# Nanobody substitutions against YbeY

A helix-borne tyrosine stood out in this site on endoribonuclease YbeY from Moorella thermoacetica: all three CDR loops of the starting nanobody touched it. Every structure here, and every gain, loss or tie in binding, was a computational estimate rather than a measurement.

Target sequence: MECSINNQQADYPVGEELLSTLNRVLQAAAAAEGVAGEAEVSLTLVDDAAIKELNRTYRGVDAPTDVLSFALEEKGPDEPAYADPGGDKLLGDIIISVPTAVRQAGEYGHSLARELAFLAVHGFLHLLGYDHDTAAGAADMEARQEAILAGVGLRR

Starting nanobody (VHH): EVQLVESGGGLVQPGGSLRLSCAASGFAFSLALLAWYRQAPGKGRELVAGINVLDITTYADSVKGRFTISRDNAKNTLYLQMNSLRPEDTAVYYCAAYDYLRGEVPRARTYWGQGTLVTVSS

Computed backbone of the complex, before any changes:
Amino acid sequence: MECSINNQQADYPVGEELLSTLNRVLQAAAAAEGVAGEAEVSLTLVDDAAIKELNRTYRGVDAPTDVLSFALEEKGPDEPAYADPGGDKLLGDIIISVPTAVRQAGEYGHSLARELAFLAVHGFLHLLGYDHDTAAGAADMEARQEAILAGVGLRR
Amino acid sequence: EVQLVESGGGLVQPGGSLRLSCAASGFAFSLALLAWYRQAPGKGRELVAGINVLDITTYADSVKGRFTISRDNAKNTLYLQMNSLRPEDTAVYYCAAYDYLRGEVPRARTYWGQGTLVTVSS
């Protein structure tokens, strides 16, 4: 899986080691979910102001949030089954607020690295169509997230 | 009705330049993820360049440094500037728009143009 990670905020330092960890986490998530090697995903680290604007525009909520996922639509019922005969598959964009992740890491007693990795996996599973609207769905997503994080040595 | 209309394709010699345009209507252009794809004869459609909801651009490795994606929200037009063209750039080029529906997890509805042919040949 091709993974592009962009840091667009300066509120908190994000070094090369942390960016490398986020890349490894997303590659592990792709492997665990059986995502093809030619798929493509983007992760962007932003501040609270930037994610608040996205949250207002695309979700109608005028407040910061920790992570947003911009997923691609599943094929419509009118599309032929033969559509997309190959080539690169764009999965979408994951947007994380680093300031919100810092506050949440402090609240939960985690490292920032662990919190960012959790949010990255969470956002990635949303791109794949997982949700937590039901208690069963929420438990399934949580189990998948923790298994992926454990596999890269980021427990708790 | 959503429309995406490509123009600017044609025959050009290796090393030459072309600028593709995609005129868009029928959706919130400034809020969409926009992309150029291409399909060479006998091959699958591949992503060439994209510009996301944060205006972050991405490029296929084969075109980095030679192609530039841009958009003009006032004109609802997506562009692809193609420099230093090579024979392997010969393909039909497609404009794509991912129109995000509002919701708890924004999901895109995908629209495609009809394509414009680019031929790079001596």

Numbering ran sequentially along each chain, without an antibody scheme. The tyrosine was target Y58. The site also took in the target's S69 to L72 segment, which lay along CDR3, and strand residues such as T44, D93 and I95, which faced CDR2. Each design made one substitution in the current lead, the best sequence up to that point.

## CDR2 at the target's strands

The first design made I56Y in CDR2, where isoleucine had rested against target N6, Q8 and T44. The change seemed to hurt predicted binding, and the starting sequence remained the current lead. The tyrosine could not be placed reliably, so no contacts were available to explain the loss.

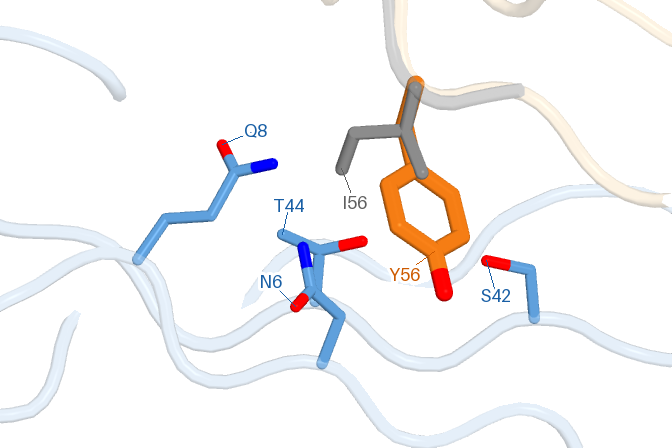
I56Y beside target N6, Q8, S42 and T44, with the old side chain gray, the new one orange and target residues blue. The close-ups each come from a single predicted structure, whose polar contacts are dashed; a bond that most other predictions lack is treated as absent in the text.

## CDR3 and CDR1 around the aromatic patch

Y100F removed the hydroxyl from a CDR3 tyrosine that lay against target Y58 and F70 and hydrogen-bonded to the F70 backbone. Predicted affinity improved, and the substitution was carried forward. Phenylalanine gave up the hydrogen bond, kept the aromatic contacts and added target L72, while binder L33 lost touch with target L90. A hydroxyl must shed water to enter an interface, and in this nonpolar patch its hydrogen bond may not have repaid that cost.

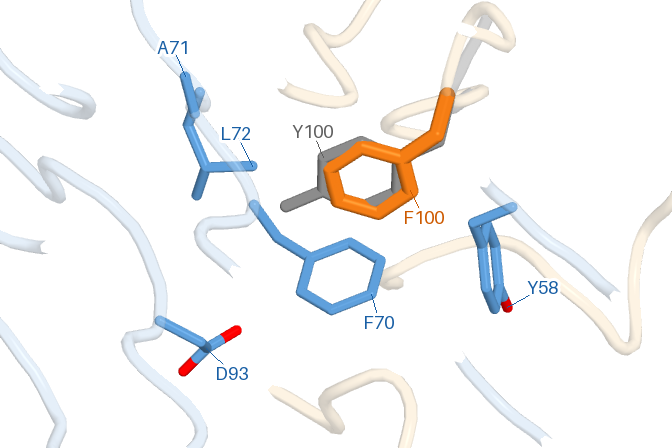
Y100F with target Y58, F70, A71, L72 and D93.

A108L enlarged a CDR3 alanine that touched target L72 and shared a backbone hydrogen bond with target A71. As a result, much of the computed affinity was lost, and alanine stayed. No dependable pose emerged for leucine. Backbone pairing holds two chains close together, so a lack of room was a plausible cause.

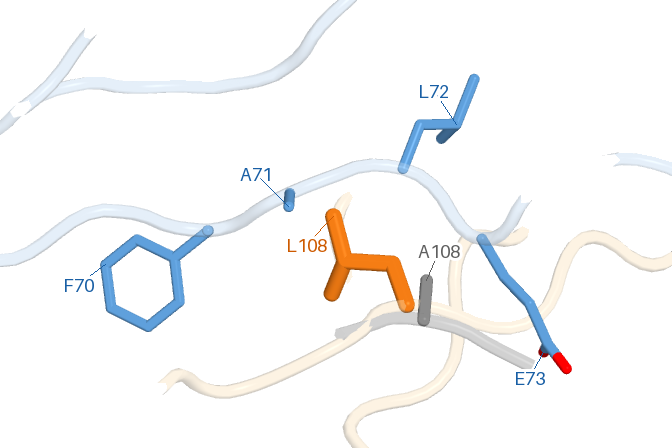
A108L with target F70, A71, L72 and E73.

A108Y put an aromatic ring on the same alanine, beside target A71 and L72. Modeling suggested that it greatly loosened binding relative to the current lead, and it was set aside. Its placement was also uncertain, but the outcome fitted the idea of limited space.

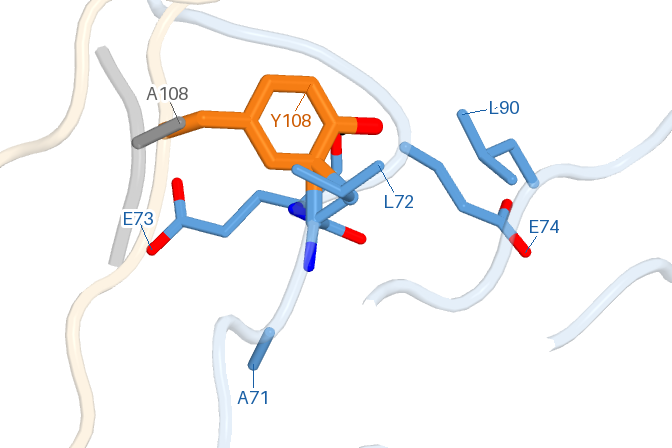
A108Y with target A71, L72, E73, E74 and L90.

In CDR1, L31N replaced a leucine that contacted target T57 and Y58 and hydrogen-bonded to Y58 through its backbone. With asparagine in place, predicted binding was about the same as for the current lead, which kept leucine. Asparagine lost target T57 but preserved both the packing and the hydrogen bond with Y58, suggesting that the T57 contact contributed little.

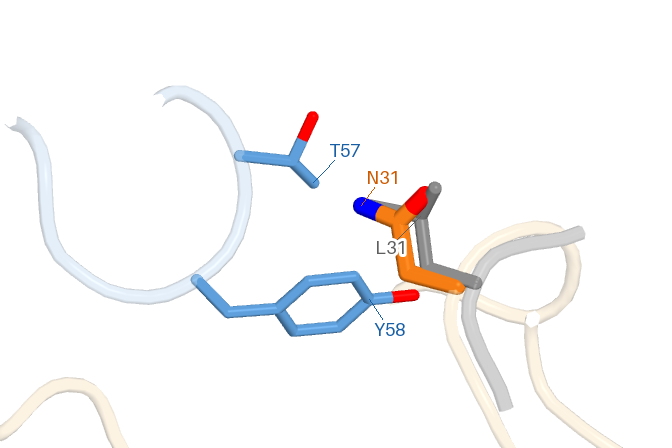
L31N with target T57 and Y58.

P106G removed a CDR3 proline ring that sat against target Y58, R59 and F70, at a position whose backbone paired with target A71. The change appeared to hurt predicted binding badly and was dropped. Glycine kept the backbone bond but none of the packing. Nearby, binder E104 lost its backbone hydrogen bond to target R59, and binder V105 traded target S69 and H126 for R59. An unfilled space and a more flexible loop could both have contributed.

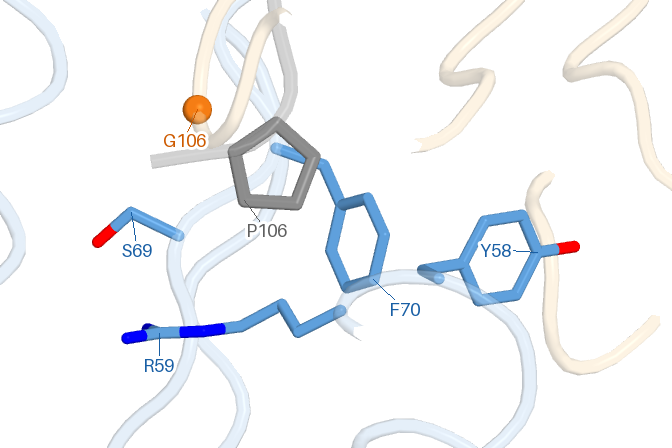
P106G with target Y58, R59, S69 and F70.

R102P replaced a CDR3 arginine that leaned on target Y58 and hydrogen-bonded to the backbone of target T57. Computed affinity improved, and this design became the current lead. Proline only grazed target Y58, and binder P106 lost its own contact with that ring, so the contacts did not explain the gain. Proline restricts backbone motion and may have favored the loop's bound shape.

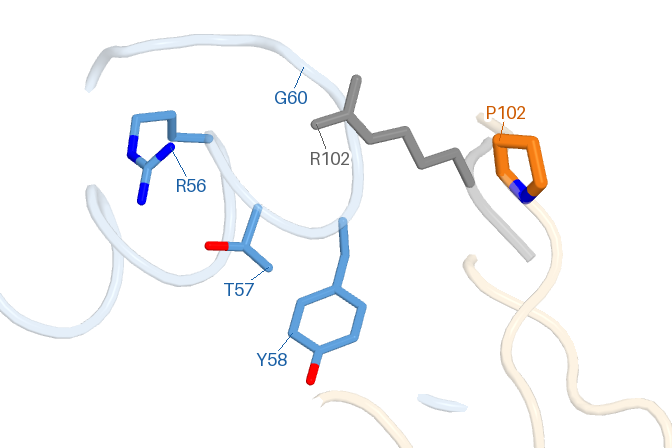
R102P with target R56, T57, Y58 and G60.

V105T exchanged a methyl group for a hydroxyl on a CDR3 valine that touched target S69 and H126. Predicted affinity was neither gained nor lost, and valine was retained. Threonine held the same neighbors and added a hydrogen bond to target H126. That bond may have just offset the cost of taking the hydroxyl out of water.

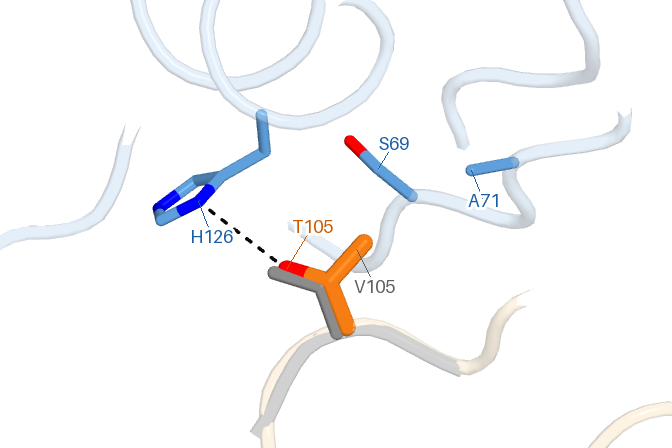
V105T with target S69, A71 and H126.

P106L changed the binder proline that now contacted target R59 and F70 and still paired with the A71 backbone. The modeled complex suggested tighter binding than for the current lead, and leucine was adopted. It reached target Y58 as well as R59 and F70, and its backbone bonded to both S69 and A71. Binder G103 took over from E104 in making a backbone hydrogen bond to target R59, binder E104 bonded to target H132, and binder I56 lost target Q8. Taken with the glycine result, this suggested that nonpolar filling mattered more here than proline's rigidity.

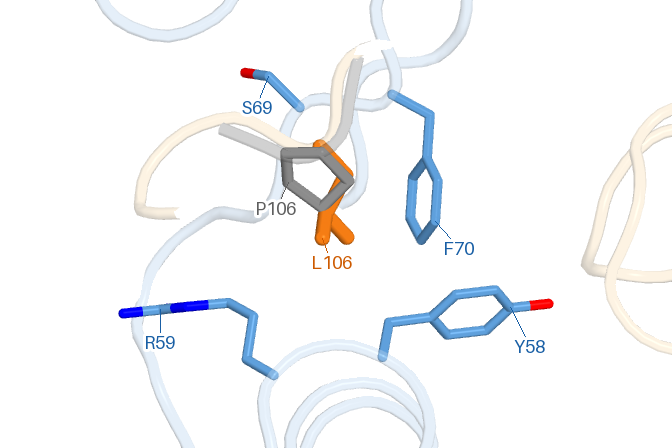
P106L with target Y58, R59, S69 and F70.

## CDR2 and the acidic residues

T58H altered a CDR2 threonine that only brushed target E40. With histidine in place, expected binding roughly matched the current lead, so threonine stayed. Histidine lay against target E40 and hydrogen-bonded to it. This position probably sat at the rim, where competition from water can leave a new polar contact with little net value.

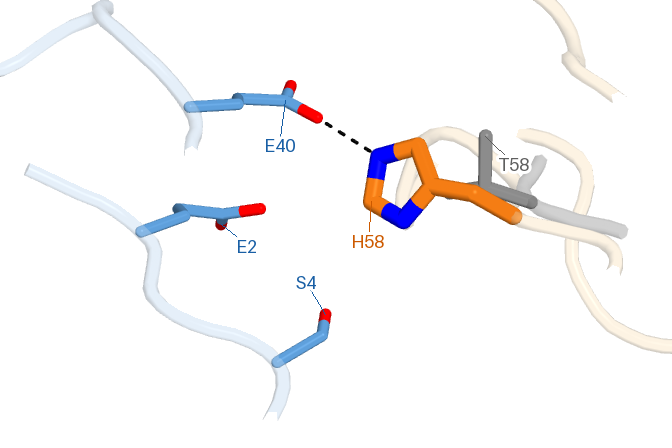
T58H with target E2, S4 and E40.

N52V replaced a CDR2 asparagine that touched target D93 and hydrogen-bonded to it. The substitution seemed to weaken predicted binding sharply and was not kept. Valine still touched target D93 but could not supply the bond. Binder V53 gained contacts with target L54, D93 and I95, whereas binder L31 lost its packing against target T57 and Y58, and binder L33 lost target L72. The likely penalty was covering a carboxylate without offering it a donor, perhaps compounded by the CDR1 losses.

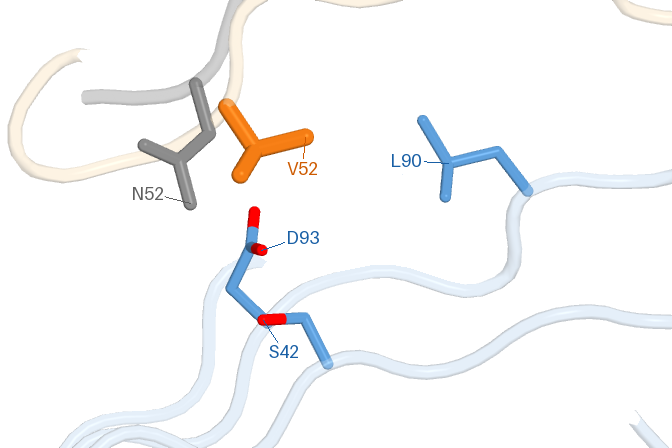
N52V with target S42, L90 and D93.

## Along the target's S69 to L72 segment

A108Y was tried again, now alongside R102P and P106L, with the binder alanine still bonded to target A71 and touching L72. Predicted affinity was severely compromised, and the current lead stood. Tyrosine hydrogen-bonded to the backbone of target E74 but lost the alanine's contacts. The hydrogen bonds from binder G103 to target R59 and from binder R107 to the target H126 backbone also disappeared. The ring apparently could not fit without disturbing the surrounding loop.

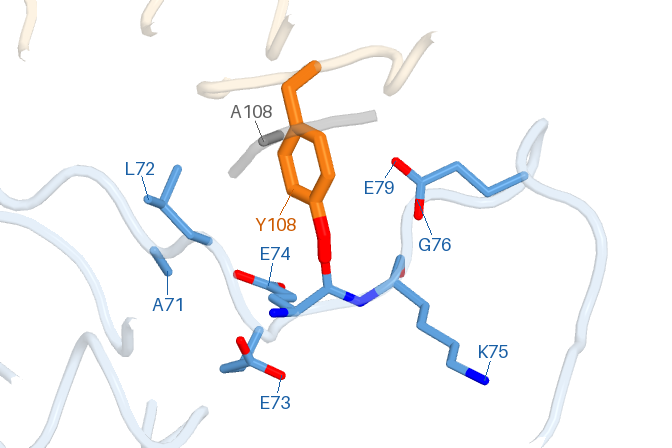
A108Y with target A71, L72, E73, E74, K75, G76 and E79.

V53T introduced a hydroxyl where a CDR2 valine met target Y58 and F70. Computed affinity showed no real gain or loss, and valine remained. Threonine kept the same aromatic partners, although binder L54 lost contact with target I95. The branched shape shared by valine and threonine seemed sufficient here.

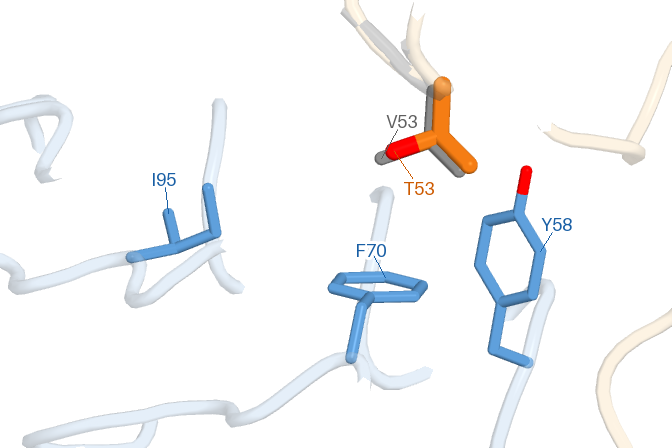
V53T with target Y58, F70 and I95.

A108F placed a ring without a hydroxyl on the CDR3 alanine next to target A71 and L72. The model pointed to far looser binding than for the current lead, and alanine was again retained. Phenylalanine kept the backbone bond to target A71 and contacted Y58, F70 and L72, but the nanobody shifted its pose. Binder V53 gained target L54 and I95, and binder I56 regained target Q8. Meanwhile, binder N52 lost both its packing and its hydrogen bond with target D93, and binder L31 left target T57. Making room for the ring probably cost more than the new packing returned.

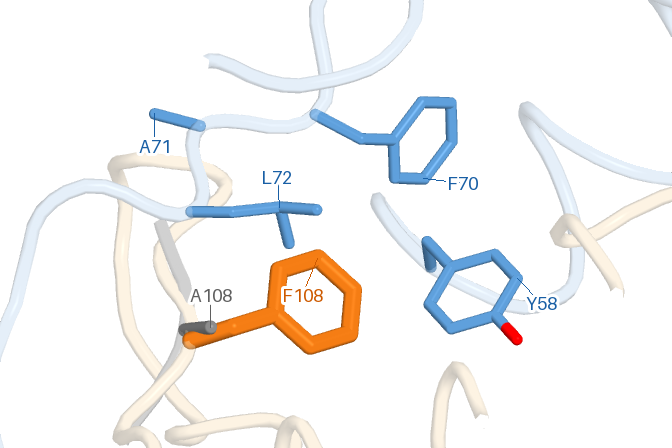
A108F with target Y58, F70, A71 and L72.

## The CDR2 rim

T58E put a negative charge on the CDR2 threonine that lightly touched target E40. With glutamate in place, predicted binding was about level with the current lead, which went unchanged. The new carboxylate lay near that of target E40, and binder I56 regained target Q8. Water may have screened the repulsion, consistent with the neutral histidine result at this position.

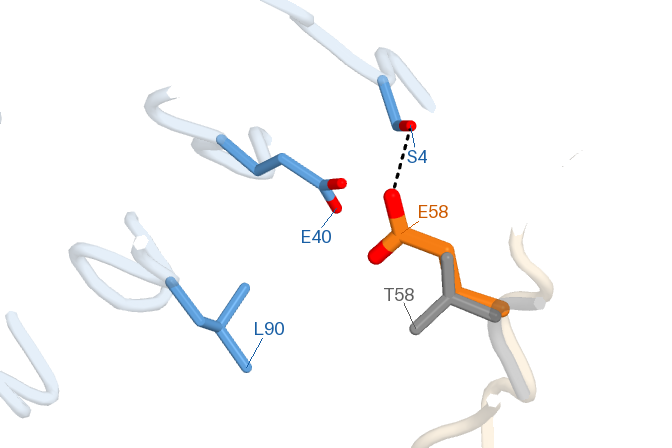
T58E with target S4, E40 and L90.

## The whole interface

The best design overall carried Y100F, R102P and P106L, all in CDR3. It was predicted to bind far better than the starting nanobody, and its interface was modeled with confidence.

Final sequence: EVQLVESGGGLVQPGGSLRLSCAASGFAFSLALLAWYRQAPGKGRELVAGINVLDITTYADSVKGRFTISRDNAKNTLYLQMNSLRPEDTAVYYCAAYDFLPGEVLRARTYWGQGTLVTVSS

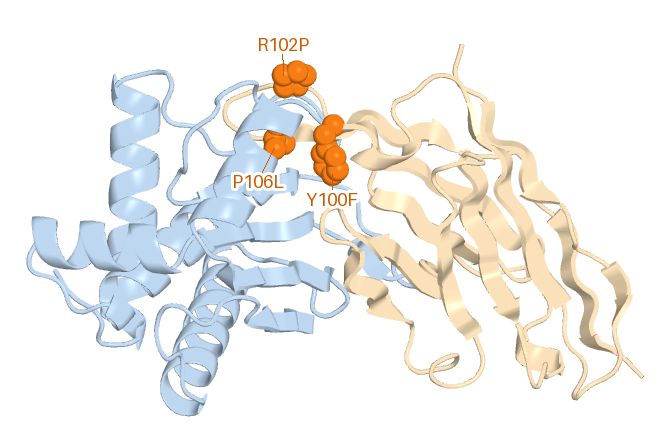
The whole final complex, with the target pale blue, the binder pale orange and the side chains that differ from the start as orange spheres.

The predictions favored a binder that covered target Y58, F70 and L72 with nonpolar side chains while pairing its CDR3 backbone with target S69 and A71. On the binder, that meant phenylalanine at 100, leucine at 106 and a small alanine at 108, with proline at 102 perhaps steadying the loop. In CDR2 they favored asparagine at 52 as a hydrogen-bond donor to target D93, and isoleucine over tyrosine at 56.

Other binder positions were more permissive: 53 and 105 accepted valine or threonine, 31 accepted leucine or asparagine, and 58 accepted threonine, histidine or glutamate. Added hydrogen bonds at 58 and 105 brought no predicted benefit. The predictions weighed most heavily against bulk at binder position 108, glycine at 106, and a nonpolar replacement for the asparagine facing target D93.